Target: a bacterial DUF4160 domain-containing protein

Target sequence: MPVFMRFDGLRVIVYPNDHRPAHVHIKGGGGEAVFILHCPEGPPELRETFGFGRSELGRIKDALAEALASLCAEWRTIHGNY

Starting minibinder: DPEVEEKARELIERVIRRAGKHFFSEKTWYELNQAKSFLSDIKIRKDGDEYLVIARLRVKGVEKIVRARIEKKGKNWQVMVESVQ

All structures and outcomes here are computed predictions, and none has been measured in a laboratory.

## Design 1

The binder's helical Arg14 and Phe23 meet the target's Glu48 and Phe50, respectively, while its Val79 pairs backbones with the target's Arg47 and Thr49 and rests on Glu48. What does R14E+F23I+V79E do?

Prediction: It binds far worse than the starting design, our reference, with no reliable placement on the target. Two new acids near the target's Glu48 may be repelled, though no mutation is tested alone.

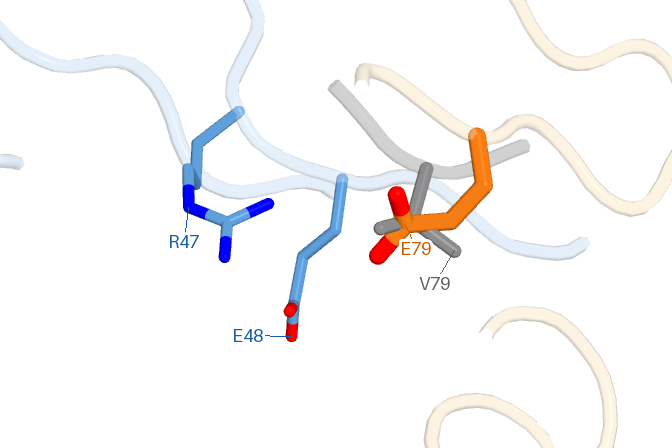
V79E beside the target's Arg47 and Glu48, with the old side chain gray, the new one orange and target residues blue. The close-ups each come from a single predicted structure, whose polar contacts are dashed; the text counts only contacts that most of the models share.

## Design 2

Ile16, in the binder's first helix, only grazes the target's Phe50. How does I16R fare?

Prediction: The mutation is computed to be unfavorable, and the binder's placement becomes uncertain. A charged side chain may disturb hydrophobic packing around this helix.

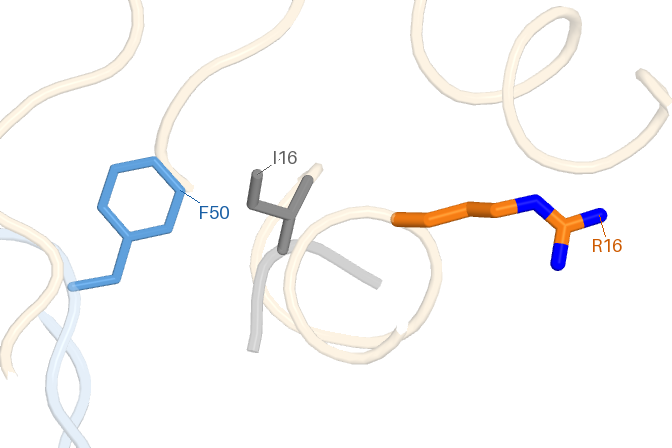
I16R near the target's Phe50, overlaid on the reference pose.

## Design 3

The binder's Glu50 and Arg69 lie near the target's Arg54, the former making a salt bridge. Its Val81 pairs backbones with the target's Thr49 and contacts Phe50. What follows from E50D+R69W+V81I?

Prediction: Binding is predicted to be much worse, with no dependable pose. The shorter aspartate may miss the target's Arg54, or the larger side chains may crowd the site.

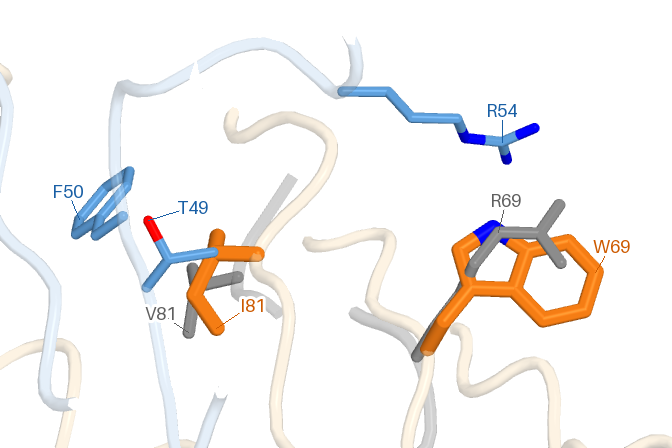
V81I and R69W with the target's Thr49, Phe50 and Arg54.

## Design 4

On the binder's strands, Lys73 rests against the target's Glu45, Trp77 brushes its Arg47, and Val81 contacts its Thr49 and Phe50. What about K73R+W77V+V81A?

Prediction: The combination is strongly unfavorable, and no clear complex emerges. Shrinking two hydrophobic side chains could weaken both the binder's fold and its packing against the target.

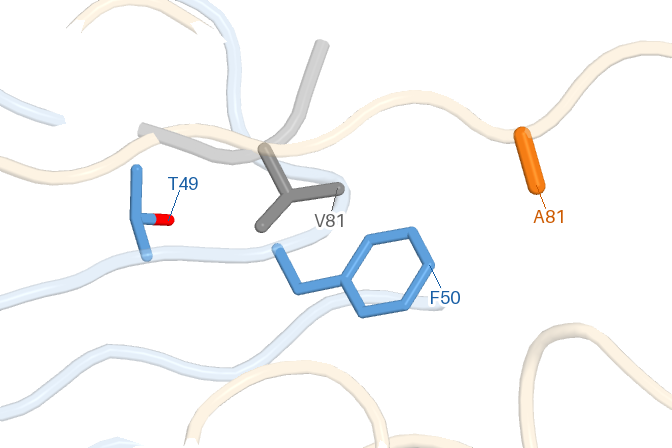
V81A by the target's Thr49 and Phe50, overlaid on the reference pose.

## Design 5

The binder's Phe23 lies against the target's Phe50. What happens with F23H alone?

Prediction: This design is predicted to bind better and becomes the reference. His23 keeps the ring contact, and the binder's Val81 gains a backbone hydrogen bond to the target's Gly51, although the binder's Arg14 loses its salt bridge to Glu48. A smaller, more polar ring may let the neighboring strands pair further.

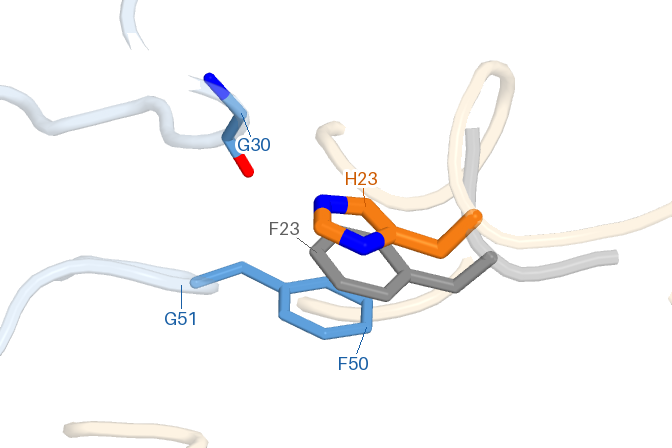
F23H with the target's Gly30, Phe50 and Gly51.

## Design 6

The binder's His23 contacts the target's Phe50, its Lys73 now just skims Glu45, and its Gln78 touches Leu46 and hydrogen-bonds to that residue's backbone. How does H23V+K73Y+Q78F compare?

Prediction: It is computed to be far less favorable, without a trustworthy pose. Valine offers no ring at position 23, and phenylalanine cannot make glutamine's side-chain hydrogen bond, but any of the three mutations could be responsible.

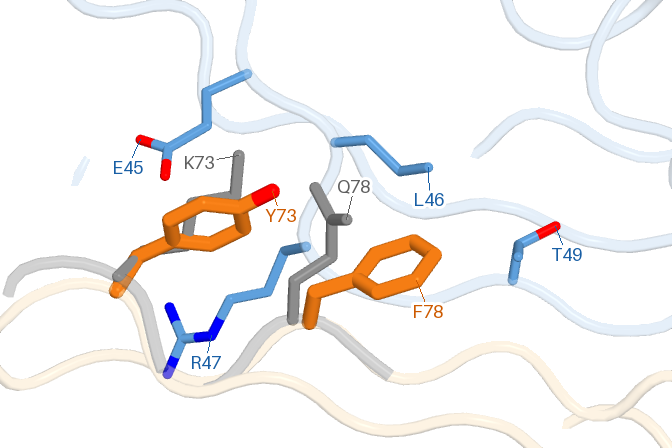
Q78F and K73Y with the target's Glu45, Leu46, Arg47 and Thr49.

## Design 7

The binder's loop residue Phe24 has no lasting target contact, its Lys73 skims the target's Glu45, and its Val79 pairs with the target's Arg47 and Thr49. What comes of F24L+K73L+V79W?

Prediction: Modelled binding is far worse, and the binder finds no settled position. Tryptophan may be too bulky where the strands meet, though it is not tested separately.

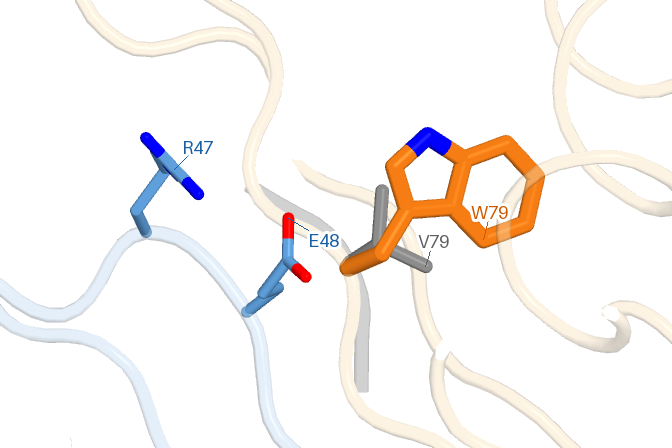
V79W near the target's Arg47 and Glu48, overlaid on the reference pose.

## Design 8

The binder's His23 sits on the target's Phe50, while its loop residues Lys36 and Lys75 make no steady target contact. What is the effect of H23F+K36E+K75D?

Prediction: The set is unfavorable. Phe23 contacts the target's Gly30, Phe50 and Gly51, and neither new acid engages the target. This agrees with the preference for histidine in design 5, though the charge reversals may also matter.

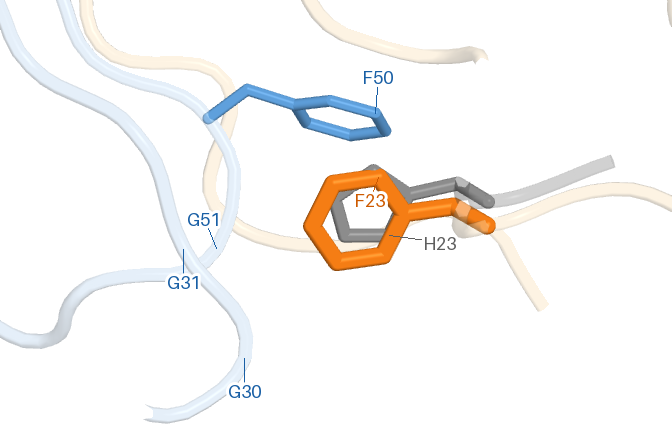
H23F with the target's Gly30, Gly31, Phe50 and Gly51.

## Design 9

Gln78, on the binder's fourth strand, touches the target's Leu46 and hydrogen-bonds to its backbone. Where does Q78R lead?

Prediction: The design is predicted to bind worse. Arg78 lies against the target's Leu46 and Arg47 without that hydrogen bond, and the binder's Val81 loses its bond to the target's Gly51. Glutamine's neutral amide probably suits this spot better than a long, positive side chain.

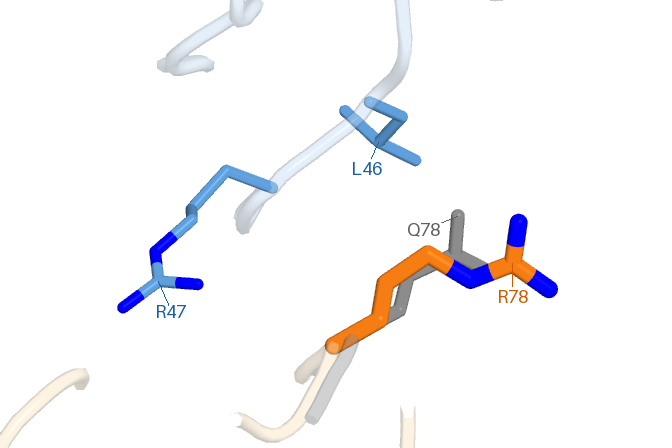
Q78R beside the target's Leu46 and Arg47.

## Design 10

The binder's helical Arg18 forms a salt bridge with the target's Glu48, close to the like charge of the target's Arg47. What does R18I bring?

Prediction: This single mutation is computed to be highly unfavorable. Ile18 only brushes the target's Glu32 and Glu48, and the bond between binder Val81 and target Gly51 disappears. The salt bridge seems worth more than any relief from repulsion.

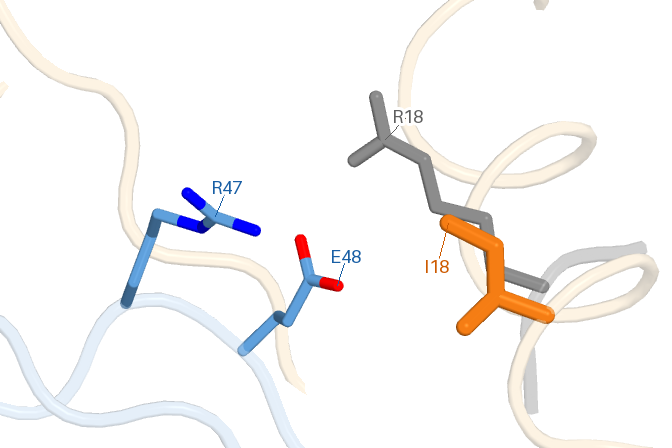
R18I with the target's Arg47 and Glu48.

## Design 11

The binder's Arg18 and Glu50 form salt bridges with the target's Glu48 and Arg54, respectively, and its helical Gly20 grazes the target's Phe50. How does R18Y+G20T+E50K turn out?

Prediction: Much worse binding is expected. Tyr18 hardly reaches the target's Glu32 and Glu48, Lys50 has no stable partner, and binder Val81 loses its bond to target Gly51. Thr20 hydrogen-bonds through its backbone to the target's Glu32, and the binder's Arg14 bridges to Glu48 again, but these gains apparently cannot offset losing both original salt bridges.

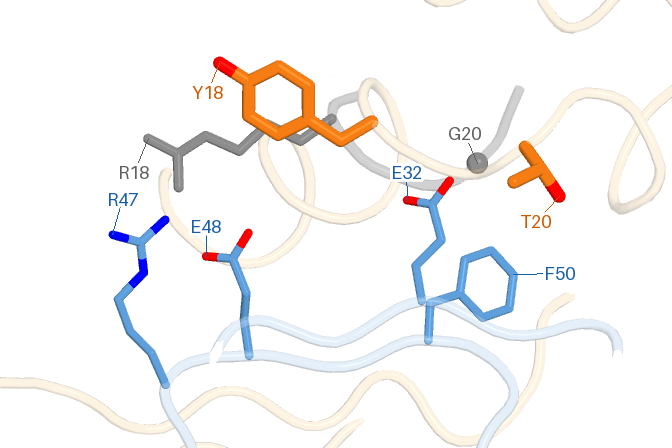
R18Y and G20T with the target's Glu32, Arg47, Glu48 and Phe50.

## Design 12

The binder's Ala19 nestles against the target's Glu32 and Phe50, its His23 touches that same Phe50, and its strand residue Val59 has no regular target contact. What results from A19G+H23F+V59F?

Prediction: The combination is computed to be unfavorable. Gly19 scarcely touches the target's Phe50, Phe23 stays against it, and Phe59 makes no steady contact. The binder's Arg14 regains its salt bridge, but its Met80 leaves the target's Leu46, and its Val81 leaves Phe50 and Gly51. Glycine may loosen the helix, though reverting position 23 could itself explain the decline.

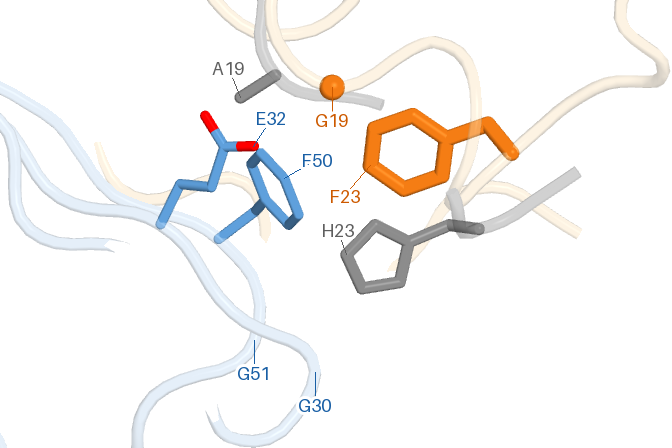
H23F and A19G with the target's Gly30, Glu32, Phe50 and Gly51.

## Design 13

The binder's Arg18 bridges to the target's Glu48, its Phe24 has no steady target contact, and its Lys73 skims the target's Glu45. How does R18F+F24I+K73Q perform?

Prediction: It is predicted to bind far worse. Phe18 rests on the target's His25, while Ile24 and Gln73 leave the contacts at their positions unchanged. The binder's Met80 loses the target's Leu46. Its Arg14 returns to Glu48 but, as in design 11, seems unable to stand in for Arg18.

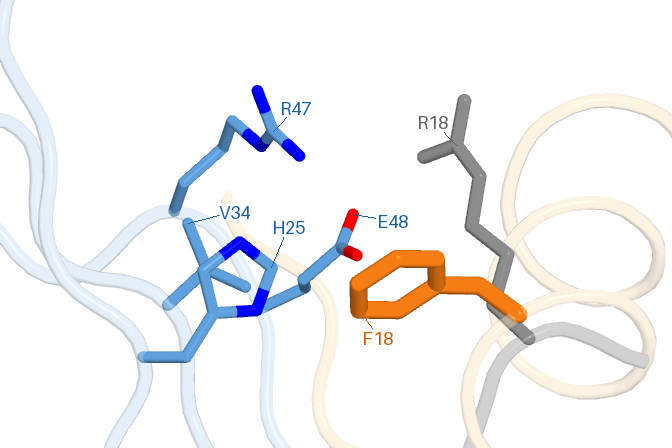
R18F with the target's His25, Val34, Arg47 and Glu48.

## Design 14

Lys73, on the binder's third strand, makes only glancing contact with the target's Glu45. What does K73Y do on its own?

Prediction: The mutation is strongly unfavorable. Tyr73 touches Glu45 just as lightly, the binder's Asn76 meets the target's Arg47, and binder Val81 loses its bond to target Gly51. These shifts hardly explain so large a drop, although lysine may contribute longer-range attraction to the target's acid.

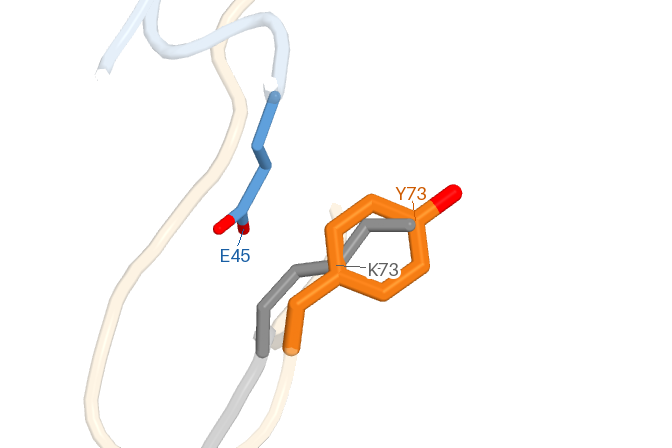
K73Y next to the target's Glu45.

## Design 15

The binder's Arg69 is near the target's Arg54, its Met80 lies on Leu46 and Thr49, and its Val81 contacts Phe50 while pairing with Thr49 and Gly51. What is the result of R69H+M80Q+V81S?

Prediction: Computed binding is much worse, and no pose is reliable. Making two hydrophobic strand residues polar probably weakens their packing, and serine is less inclined than valine to form a strand.

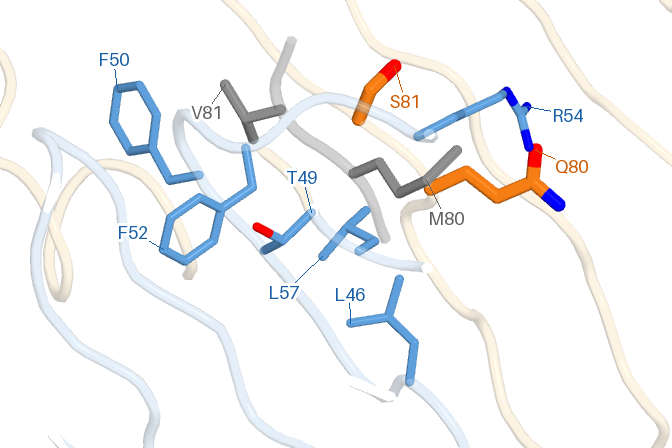
M80Q and V81S overlaid on the reference pose, with the target's Leu46, Thr49, Phe50, Phe52, Arg54 and Leu57.

## Design 16

The binder's Ala19 touches the target's Glu32 and Phe50, its Val59 has no steady target contact, and its Val79 pairs with the target's Arg47 and Thr49. What happens with A19H+V59F+V79I?

Prediction: The set is computed to be favorable and becomes the reference. His19 hydrogen-bonds to the target's Glu32 and Glu48 and lies against both, as well as Phe50. Ile79 keeps the strand pairing and adds contact with Glu48, while Phe59 still has no steady contact. The binder's Asn76 meets the target's Arg47, and its Arg18 no longer sits near that like charge. His19 and Ile79 plausibly fill out the interface, but no mutation can be credited individually.

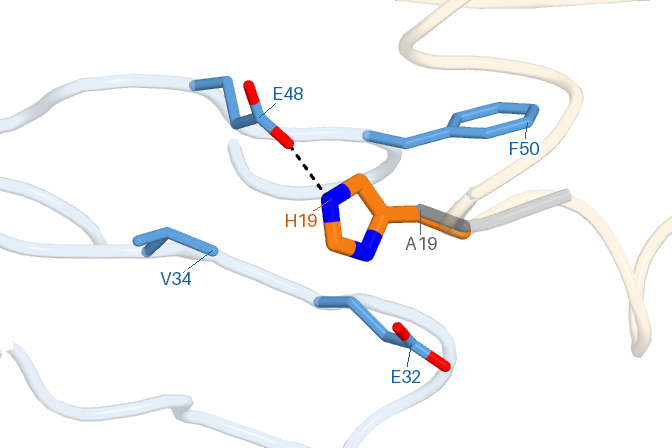
A19H with the target's Glu32, Val34, Glu48 and Phe50.

## What the predictions favor

The best design overall is design 16, carrying A19H+F23H+V59F+V79I. It is predicted to bind far better than the starting design, with a confidently modelled interface.

Final sequence: DPEVEEKARELIERVIRRHGKHHFSEKTWYELNQAKSFLSDIKIRKDGDEYLVIARLRFKGVEKIVRARIEKKGKNWQIMVESVQ

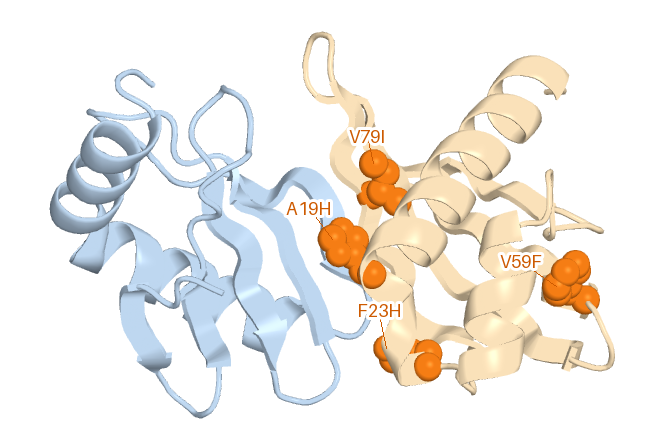
The final complex, with the target pale blue, the binder pale orange and the side chains that differ from the start as orange spheres.

The predictions favor a binder strand that pairs with the target's backbone from Arg47 to Gly51. Binder positions 79 and 81 supply these bonds, with isoleucine and valine packing on the target's Glu48 and Phe50. Beside them, the binder's Met80 covers the target's Leu46 and Thr49, and its Gln78 hydrogen-bonds to the Leu46 backbone.

On the binder's helix, the predictions favor arginine at 18 for the salt bridge to the target's Glu48. Histidine at 23 contacts the target's Phe50 and, in the final model, hydrogen-bonds to the Gly30 backbone. Histidine at 19 suits the target's acidic Glu32 and Glu48, though it was tested only in combination. The binder's Glu50 complements the target's Arg54.

The clearest mutations to avoid are I16R, R18I, K73Y and Q78R, each unfavorable alone. Evidence from combinations also argues, less firmly, against aromatic residues at binder position 18, acidic or very bulky ones at 79, and polar or smaller ones at 80 and 81.